Nanobody design against a Psychroflexus acyl-CoA thioester hydrolase

The site addressed on this Psychroflexus acyl-CoA thioester hydrolase poses a problem of mixed chemistry. Its helices and neighboring strands set acidic and basic side chains among aliphatic and aromatic ones, so a binder must cover nonpolar surface while accommodating charges of both signs. All structures and binding outcomes described here are computed, and none comes from an experiment.

Target sequence: MKAKKFTYNYQITSTDLDELNHLNNIRSIELILDAAKQHWEQLASTKLKSEFAWFLVEHHIKYKSQGFLGDQLKLVTWVENTSAIKSVRIVEVYRDDTLLTTSTTTWCLVNQATKTLSKIPPEILSLFD

Starting nanobody sequence: EVQLVESGGGLVQAGGSLRLSCAASGRTDNIISEGWFRQAPGKERTFVARIILIGGPRYYADSVKGRFTISRDNAKNTVYLQMNSLKPEDTAIYYCAARVRLPPGKEKLYWGQGTQVTVSS

Predicted complex (target, then binder):
């Protein structure tokens, strides 16, 4: 239970809103996936980034409360568990102490040269501990 | 800086097809998502399609689902909109947009100049 956590901060602007003036659901997904990407970018070597890409297999998202113009969001993310071929990531989206959205994403690793599914090597597993 | 250049617009009969392209140049390594919006005369710009680069999920406006397909060639930094079964209601200026991450915790939305699509009945 010592998952390495990553914090991603973002302020909601007018371009992020839907017609009801709430944070747009697609924007929520973009922020969540970008938080995941930035966590990977922070930890992975240039070699790993050139050799592998992550493919999103599944995304479960629960919207608990709305985001509004000007909200200062804090996204907290970590890898919750990993099998031989899949990695499960949690993202929690906060305004202050209020949880707005929870996300569970499942990813598989693709070798960029062969375009085929790869087993997740121990080198990558250890990045997130 | 990211620059976006659209191409592929034109005049087409109803039921026809067009493929729009949007080539991105400049600092493209921080693009979060790319997409297409359209603006009919006298109307507000509306969402058409979007692709999120990480993971690859695609989203479409209800009015174009099943007829339009967004895709991306990562080697060319080019996003495409394949538009099939075009209707007069699809007549608009089509804009490419890219949402780019700016450190720390900020983003910028870049727009192309637009390409006209006219669908005759």
């Amino acid at each position: 239970m010592k998952a390495k956590k990553f914090t991603y901060n973002y302020q909601i602007t007018s371009t992020d809103l839907d017609e009801l003036n709430h944070l747009n659901n697609i924007r929520s997904i973009e922020l969540i996936l970008d938080a995941a990407k930035q966590h990977w970018e922070q930890l992975a070597s240039t070699k790993l980034k050139s050799e592998f890409a992550w493919f999103l297999v599944e995304h479960h998202i629960k919207y608990k409360s709305q985001g509004f113009l000007g909200d200062q969001l804090k996204l907290v993310t970590w890898v919750e568990n990993t099998s031989a071929i899949k990695s499960v990531r949690i993202v929690e989206v906060y305004r202050d102490d209020t949880l707005l959205t929870t996300s569970t994403t499942t990813w598989c690793l693709v070798n960029q040269a062969t375009k085929t599914l790869s087993k997740i090597p121990p080198e990558i597993l250890s990045l997130f501990d | 800086e990211v620059q976006l250049v659209e191409s592929g617009g034109g005049l087409v009969q109803a039921g026809g097809s067009l493929r729009l392209s949007c080539a991105a140049s400049g600092r493209t390594d921080n693009i979060i998502s790319e997409g297409w919006f359209r603006q009919a005369p006298g109307k507000e710009r509306t969402f058409v399609a979007r692709i999120i680069l990480i993971g690859g999920p695609r989203y479409y406006a209800d009015s174009v689902k099943g007829r339009f397909t967004i895709s991306r060639d990562n080697a060319k930094n080019t996003v495409y909109l394949q538009m099939n079964s075009l209707k007069p209601e699809d007549t608009a200026i089509y804009y490419c947009a890219a949402r780019v991450r700016l450190p720390p915790g900020k983003e910028k939305l870049y727009w192309g100049q637009g390409t006209q699509v006219t669908v005759s009945s």

Numbering is sequential along each chain and follows no antibody convention. Initially, the nanobody's CDR2 lies over target I26, I29 and L33, CDR1 meets target E30 and D34, and CDR3 reaches target D16, R27 and D34. Every mutation is made in the nanobody, and each trial is compared with the incumbent, the best design up to that point.

1. S33V in CDR1 is combined with I52V, P57A and Y59F in CDR2. The serine hydrogen-bonds to target E30, while the other three together cover target I26, I29, E30, L33 and L56. The variant ranks far worse, and no reliable complex is predicted. Losing a hydroxyl partner for E30 while trimming the nonpolar cover may be responsible, but the mutations cannot be separated.

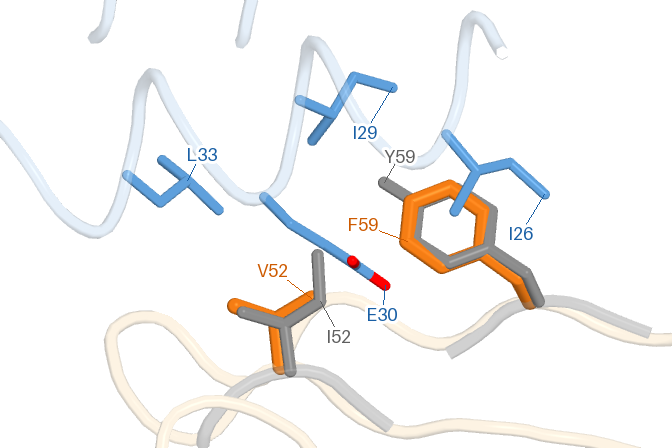
I52V and Y59F near target I26, I29, E30 and L33, with old side chains in gray, new ones in orange and target residues in blue. Throughout, dashed lines are the polar contacts of just the one model drawn; only those that persist from model to model count as bonds in the text.

2. G55W and Y59L alter CDR2, where the glycine grazes target W54, F55, L56 and W107 and the tyrosine rests against target I26 and I29. The modelled interface deteriorates sharply. The new tryptophan meets target A53, W54 and F55, but the leucine reaches only I26, and binder I54 loses target L33 and W107. The bulky ring may displace the loop from its seat.

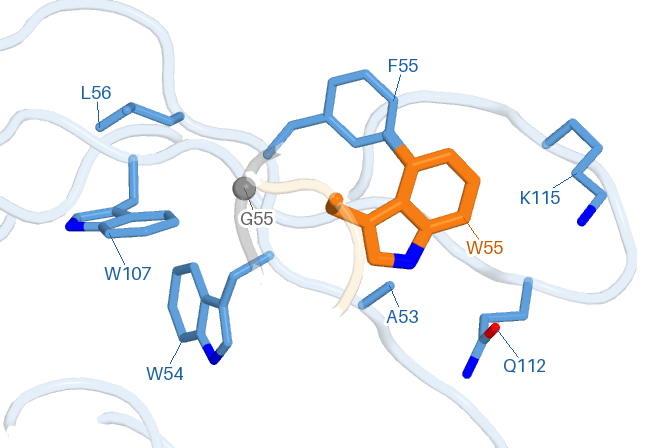
G55W among target A53, W54, F55, L56 and W107.

3. P104G and G105N change adjacent CDR3 residues. The proline makes no lasting contact, and the glycine only brushes target N9, Y10 and Q11. The predicted effect is positive, and both mutations enter the incumbent. G104 remains free of the target, whereas N105 lies against target Y8 and N9 and hydrogen-bonds to the N9 backbone. Its amide plausibly supplies a partner for a polar strand backbone.

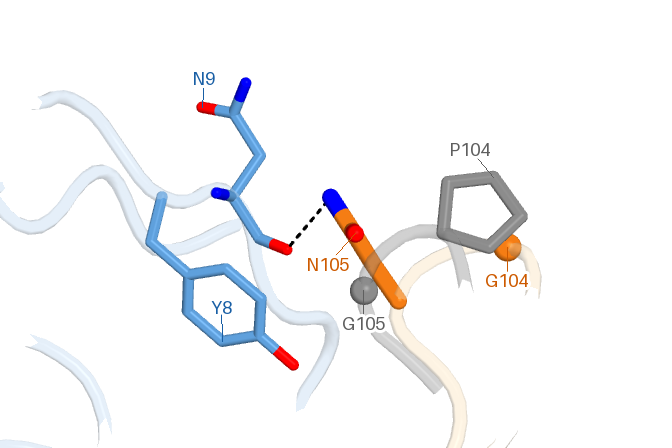
G105N and P104G beside target Y8 and N9.

4. R101Q replaces a CDR3 arginine that forms a salt bridge with target D34, touches target Q38 and sits near the like charge of target K37. The mutation is predicted to impair binding severely. The glutamine hydrogen-bonds to target Y8 instead. The salt bridge therefore appears to be worth much more than the new bond or any relief from K37.

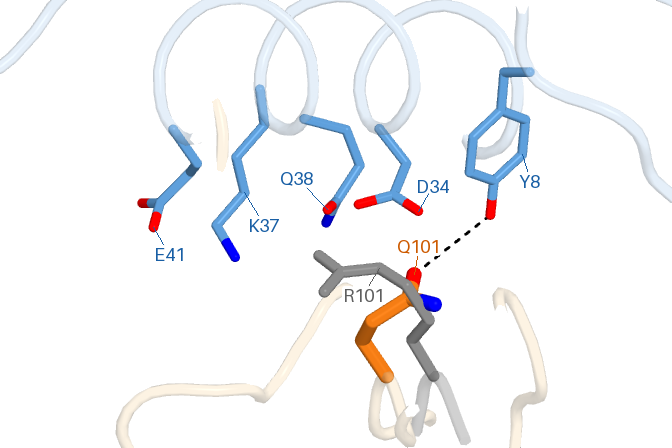
R101Q with target Y8, D34, K37, Q38 and E41.

5. I32A, S33R, G55D and R99I span all three CDRs. I32 contacts target D34, S33 bonds to target E30, and G55 skims the surface around target L56. R99 forms salt bridges with target D16 and E30, bonds to the target T15 backbone and lies against target R27. The combination is computed to be highly unfavorable, with no dependable placement. Isoleucine cannot reproduce the arginine's polar network, although any of the changes could contribute.

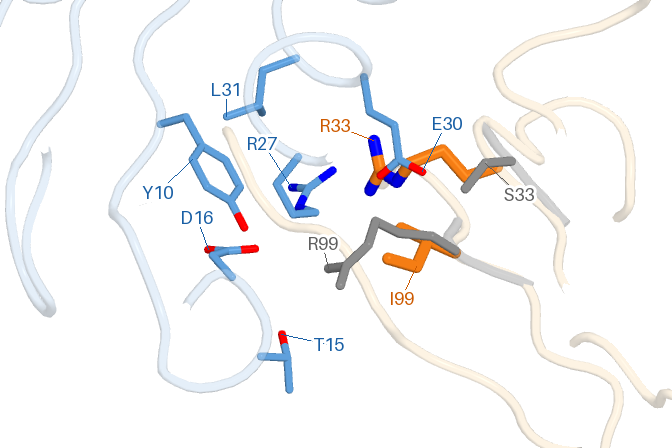
R99I and S33R, superposed on the incumbent's pose, with target T15, D16, R27 and E30.

6. N105G restores glycine at the CDR3 position that contacts target Y8 and bonds to the N9 backbone, leaving G104 in place. This design ranks worse. The glycine merely skims target N9 and Y10, and the hydrogen bond disappears. Because the reversion is isolated, it supports a contribution from the asparagine itself in trial 3.

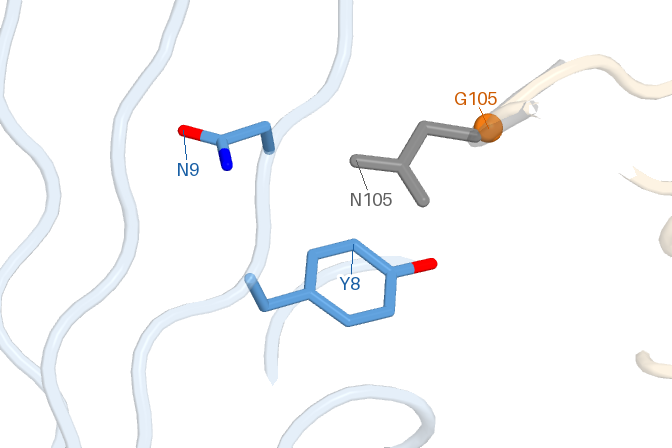
N105G next to target Y8 and N9.

7. E107M removes a CDR3 glutamate that touches target Y10 and forms a salt bridge with target R27, yet lies close to the acidic target D16 and D34. The ranking is essentially unchanged, and the incumbent stays. Methionine keeps the Y10 contact, while binder N105 gains a bond to target Q38. The lost attraction and the relieved repulsion may roughly cancel.

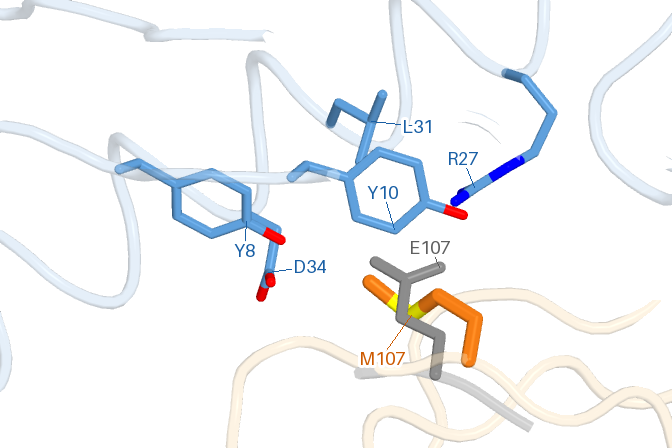
E107M among target Y8, Y10, R27, L31 and D34.

8. R50K in CDR2 accompanies R99Q in CDR3. Both arginines pair with target E30; R50 also touches target I26, and R99 engages target T15, D16 and R27. The predicted effect is negative. K50 preserves the E30 salt bridge, but Q99 retains only its contact with R27. The missing links to T15 and the acids offer a likely, though not isolated, explanation.

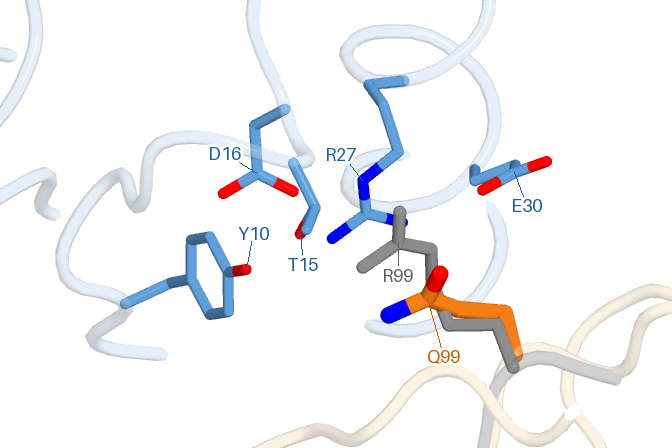
R99Q with target Y10, T15, D16, R27 and E30.

9. R50I, G55V, Y59R and R99K are tested together. The arginines make the salt bridges just described, G55 lies lightly near target L56, and Y59 covers target I26 and I29. The modelled interface deteriorates. I50 and V55 make only marginal contact, R59 misses I29, and binder I54 loses target L33, K37 and W107. K99 pairs with target E30 but not D16 or T15, suggesting that charge alone cannot replace arginine's reach and branched hydrogen-bonding group.

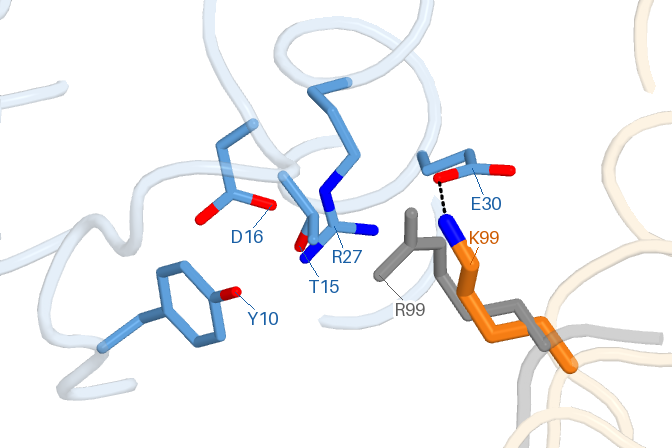
R99K alongside target T15, D16, R27 and E30.

10. E107Q converts to an amide the CDR3 carboxylate that pairs with target R27, beside target Y10, D16 and D34. It is predicted to improve binding and is carried forward. Q107 keeps the Y10 contact and hydrogen-bonds to target Y8 and R27, although binder R99 loses its salt bridge with target E30. Glutamine probably succeeds because it removes acidic repulsion, as methionine does, while still offering a polar partner to R27.

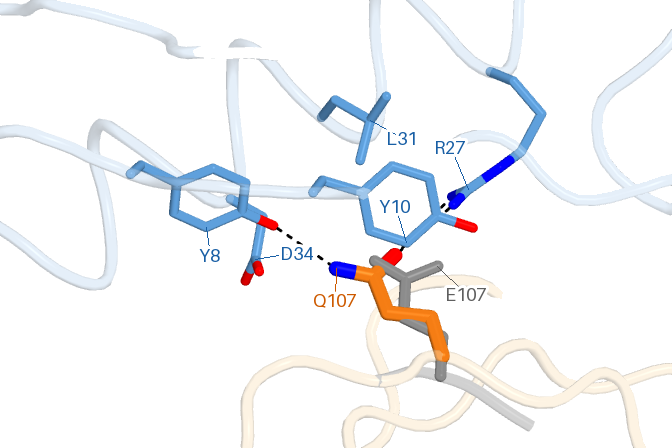
E107Q among target Y8, Y10, R27, L31 and D34.

11. G55V and R101Y replace the CDR2 glycine bordering target W54, L56 and W107 and the CDR3 arginine paired with target D34. The pair ranks far worse, and the nanobody can no longer be placed with confidence. Tyrosine cannot form the salt bridge, which agrees with trial 4, though the valine may share responsibility.

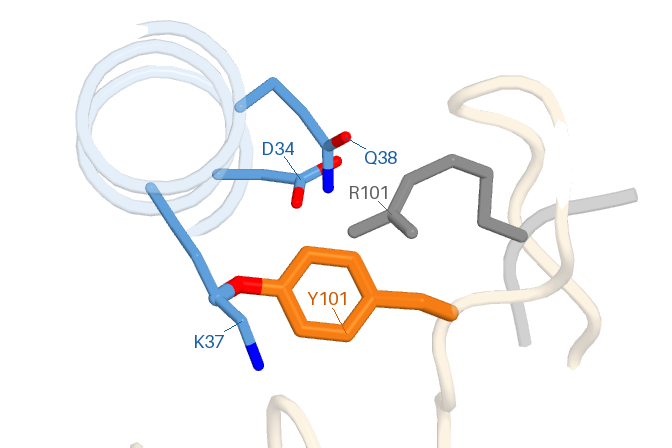
R101Y near target D34, K37 and Q38.

12. I54R changes the CDR2 residue nestled against target L33, K37 and W107, while Q107Y changes the CDR3 amide bonded to target Y8 and R27. The predicted effect is strongly negative. R54 finds no stable contact. Y107 bonds to target Y8 and D34 and touches Y10, R27 and L31, but binder R99 loses target T15 and D16, despite regaining E30. The ring's added contacts seem not to repay the disruption of established ones.

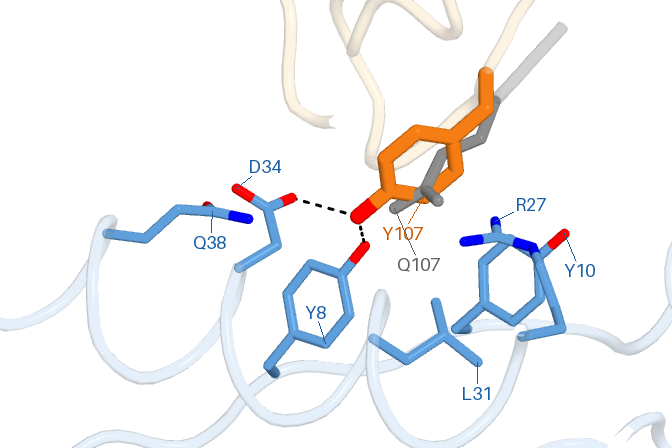
Q107Y with target Y8, Y10, R27, L31, D34 and Q38.

13. I32F enlarges the CDR1 side chain resting against target D34. The change is computed to be unfavorable. Phenylalanine only grazes target R27, E30 and D34, and binder I54 gains D34 but loses target W107. A rigid ring apparently fits this charged helical surface less well than a branched aliphatic group.

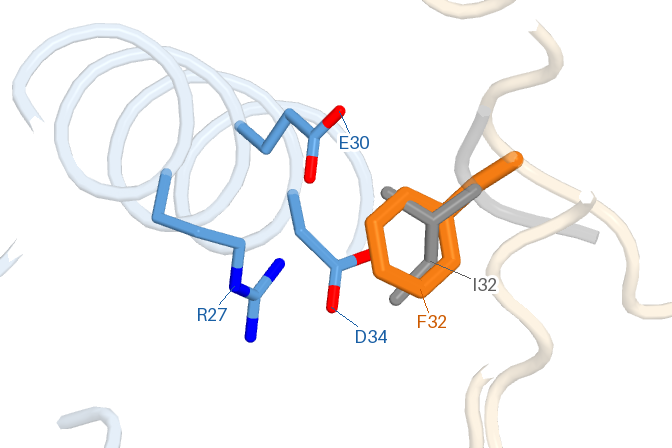
I32F beside target R27, E30 and D34.

14. I54S and R58T in CDR2 join N105G and Q107Y in CDR3. R58 has no persistent contact, but I54 meets target L33, K37 and W107, N105 bonds to the target N9 backbone, and Q107 bonds to target Y8 and R27. The ranking falls steeply, and no trustworthy binding geometry emerges. N105G is already unfavorable alone, and a small polar serine at 54 probably compounds the loss.

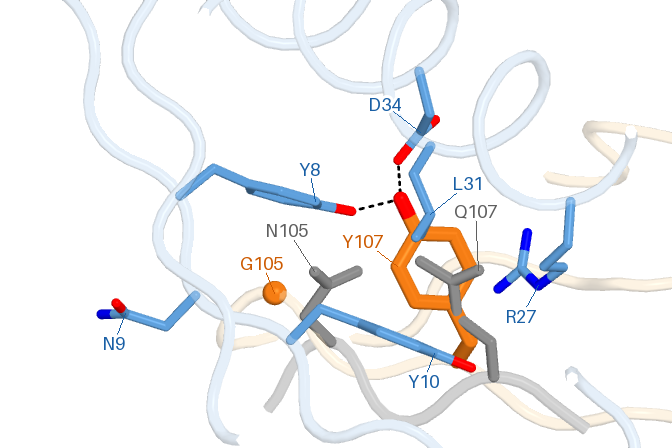
Q107Y and N105G near target Y8, N9, Y10, R27 and D34.

15. I32V shortens the CDR1 residue on target D34, and Y59D replaces the CDR2 ring over target I26 and I29. Together they are predicted to impair binding. Valine keeps D34, but aspartate scarcely reaches I26; binder F47 and I52 also lose I26 and I29, respectively. Despite a new backbone bond between binder G55 and target L56, uncovering this nonpolar patch seems the likelier cost.

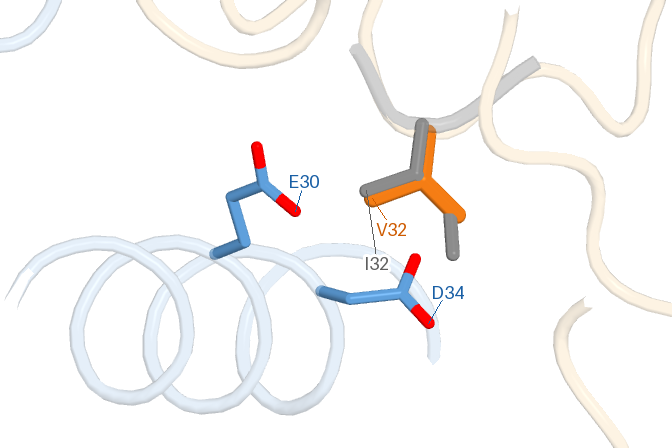
I32V against target E30 and D34.

16. L53V and I54V in CDR2 are combined with K108P and L109E in CDR3. Only I54 consistently touches the target, at L33, K37 and W107. The modelled interface improves, and all four mutations pass into the incumbent. V54 preserves those contacts, the other three positions remain unengaged, and binder P57 loses target L56. The contacts do not explain the gain, and no single mutation can be credited.

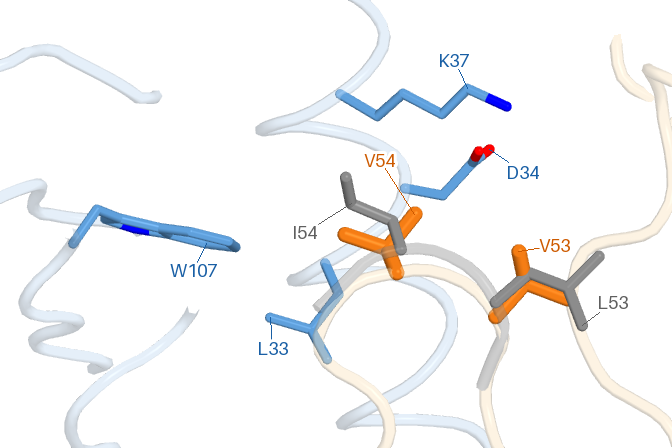
I54V and L53V with target L33, D34, K37 and W107.

17. I52V, V54R and G55Y in CDR2 accompany R101N in CDR3. I52 covers target I29, E30 and L33, V54 meets target L33, K37 and W107, G55 brushes target L56, and R101 pairs with target D34. The variant ranks much worse. R54 forms a salt bridge with target E41 but approaches the positive K37, and Y55 contacts K37 and W107. V52 hardly engages, binder P57 loses L33, and N101 offers D34 only a hydrogen bond. Exposing L33 and weakening the D34 pairing probably outweigh the additions.

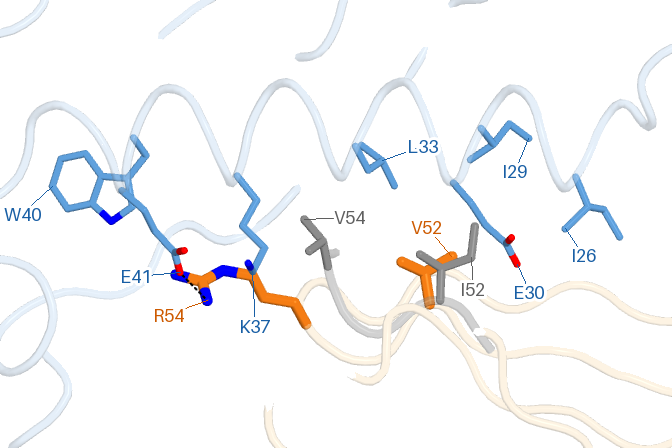
V54R and I52V near target I29, E30, L33, K37 and E41.

18. R50A, G55N, P57I and Y59E all alter CDR2. R50 pairs with target E30, G55 borders target L56, P57 touches target L33, and Y59 covers target I26 and I29. The computed outcome is markedly unfavorable, and the nanobody shifts position. A50 meets target I26, N55 target L56, I57 target I29 and H59, and E59 target N25 and I26. The E30 salt bridge is gone, and binder I52 and V54 leave L33, suggesting that the new contacts are poor substitutes.

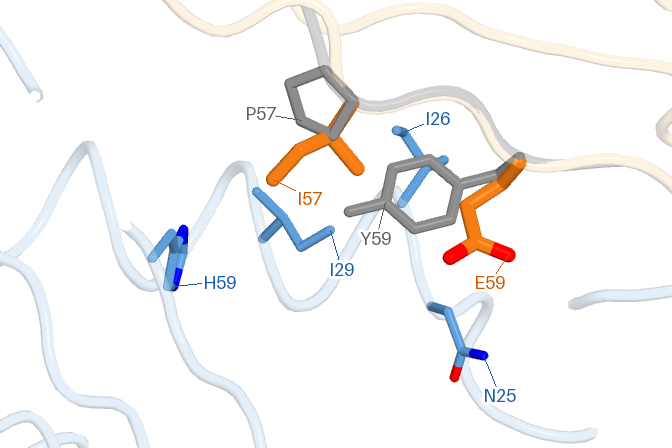
Y59E and P57I with target N25, I26, I29 and H59, the incumbent superposed on the variant's pose.

The best design overall is that of trial 16, carrying L53V, I54V, P104G, G105N, E107Q, K108P and L109E. It ranks far better than the starting nanobody, and its interface is predicted with confidence.

Final nanobody sequence: EVQLVESGGGLVQAGGSLRLSCAASGRTDNIISEGWFRQAPGKERTFVARIIVVGGPRYYADSVKGRFTISRDNAKNTVYLQMNSLKPEDTAIYYCAARVRLPGNKQPEYWGQGTQVTVSS

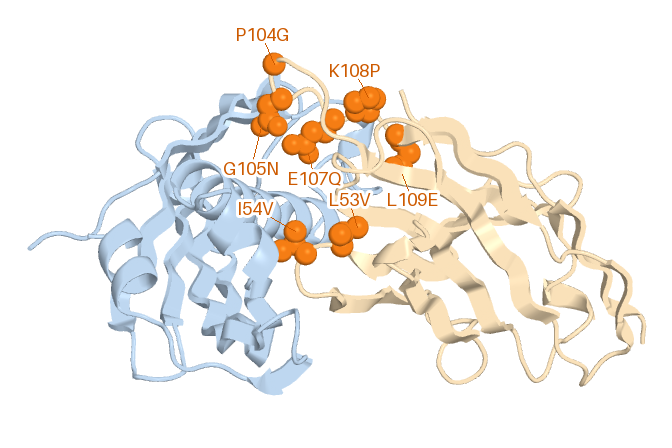
The final complex, with the target in pale blue, the binder in pale orange and side chains that differ from the start as orange spheres.

The predictions favor a binder that answers the target's acids with well-placed arginines and hydrogen-bond donors. Binder R101 on target D34 has the clearest support. R99 toward target D16 and T15, and R50 with S33 on target E30, are also worth retaining, though they are changed only in combinations. Toward the target's strand, neutral amides are favored: asparagine at 105 for the N9 backbone, and glutamine at 107 for Y8 and R27.

Over target I26, I29 and L33, the predictions favor continuous nonpolar cover from binder F47, I52, P57 and Y59, with valine or isoleucine at 54 and isoleucine at 32 against target D34. They disfavor removing the charge at 101, keeping an acid at 107 or placing phenylalanine at 32. On the weaker evidence of combined mutations, they also argue against polar residues at 54, acids at 59 and replacing glycine 55, and against any added contact that comes at the expense of these established ones.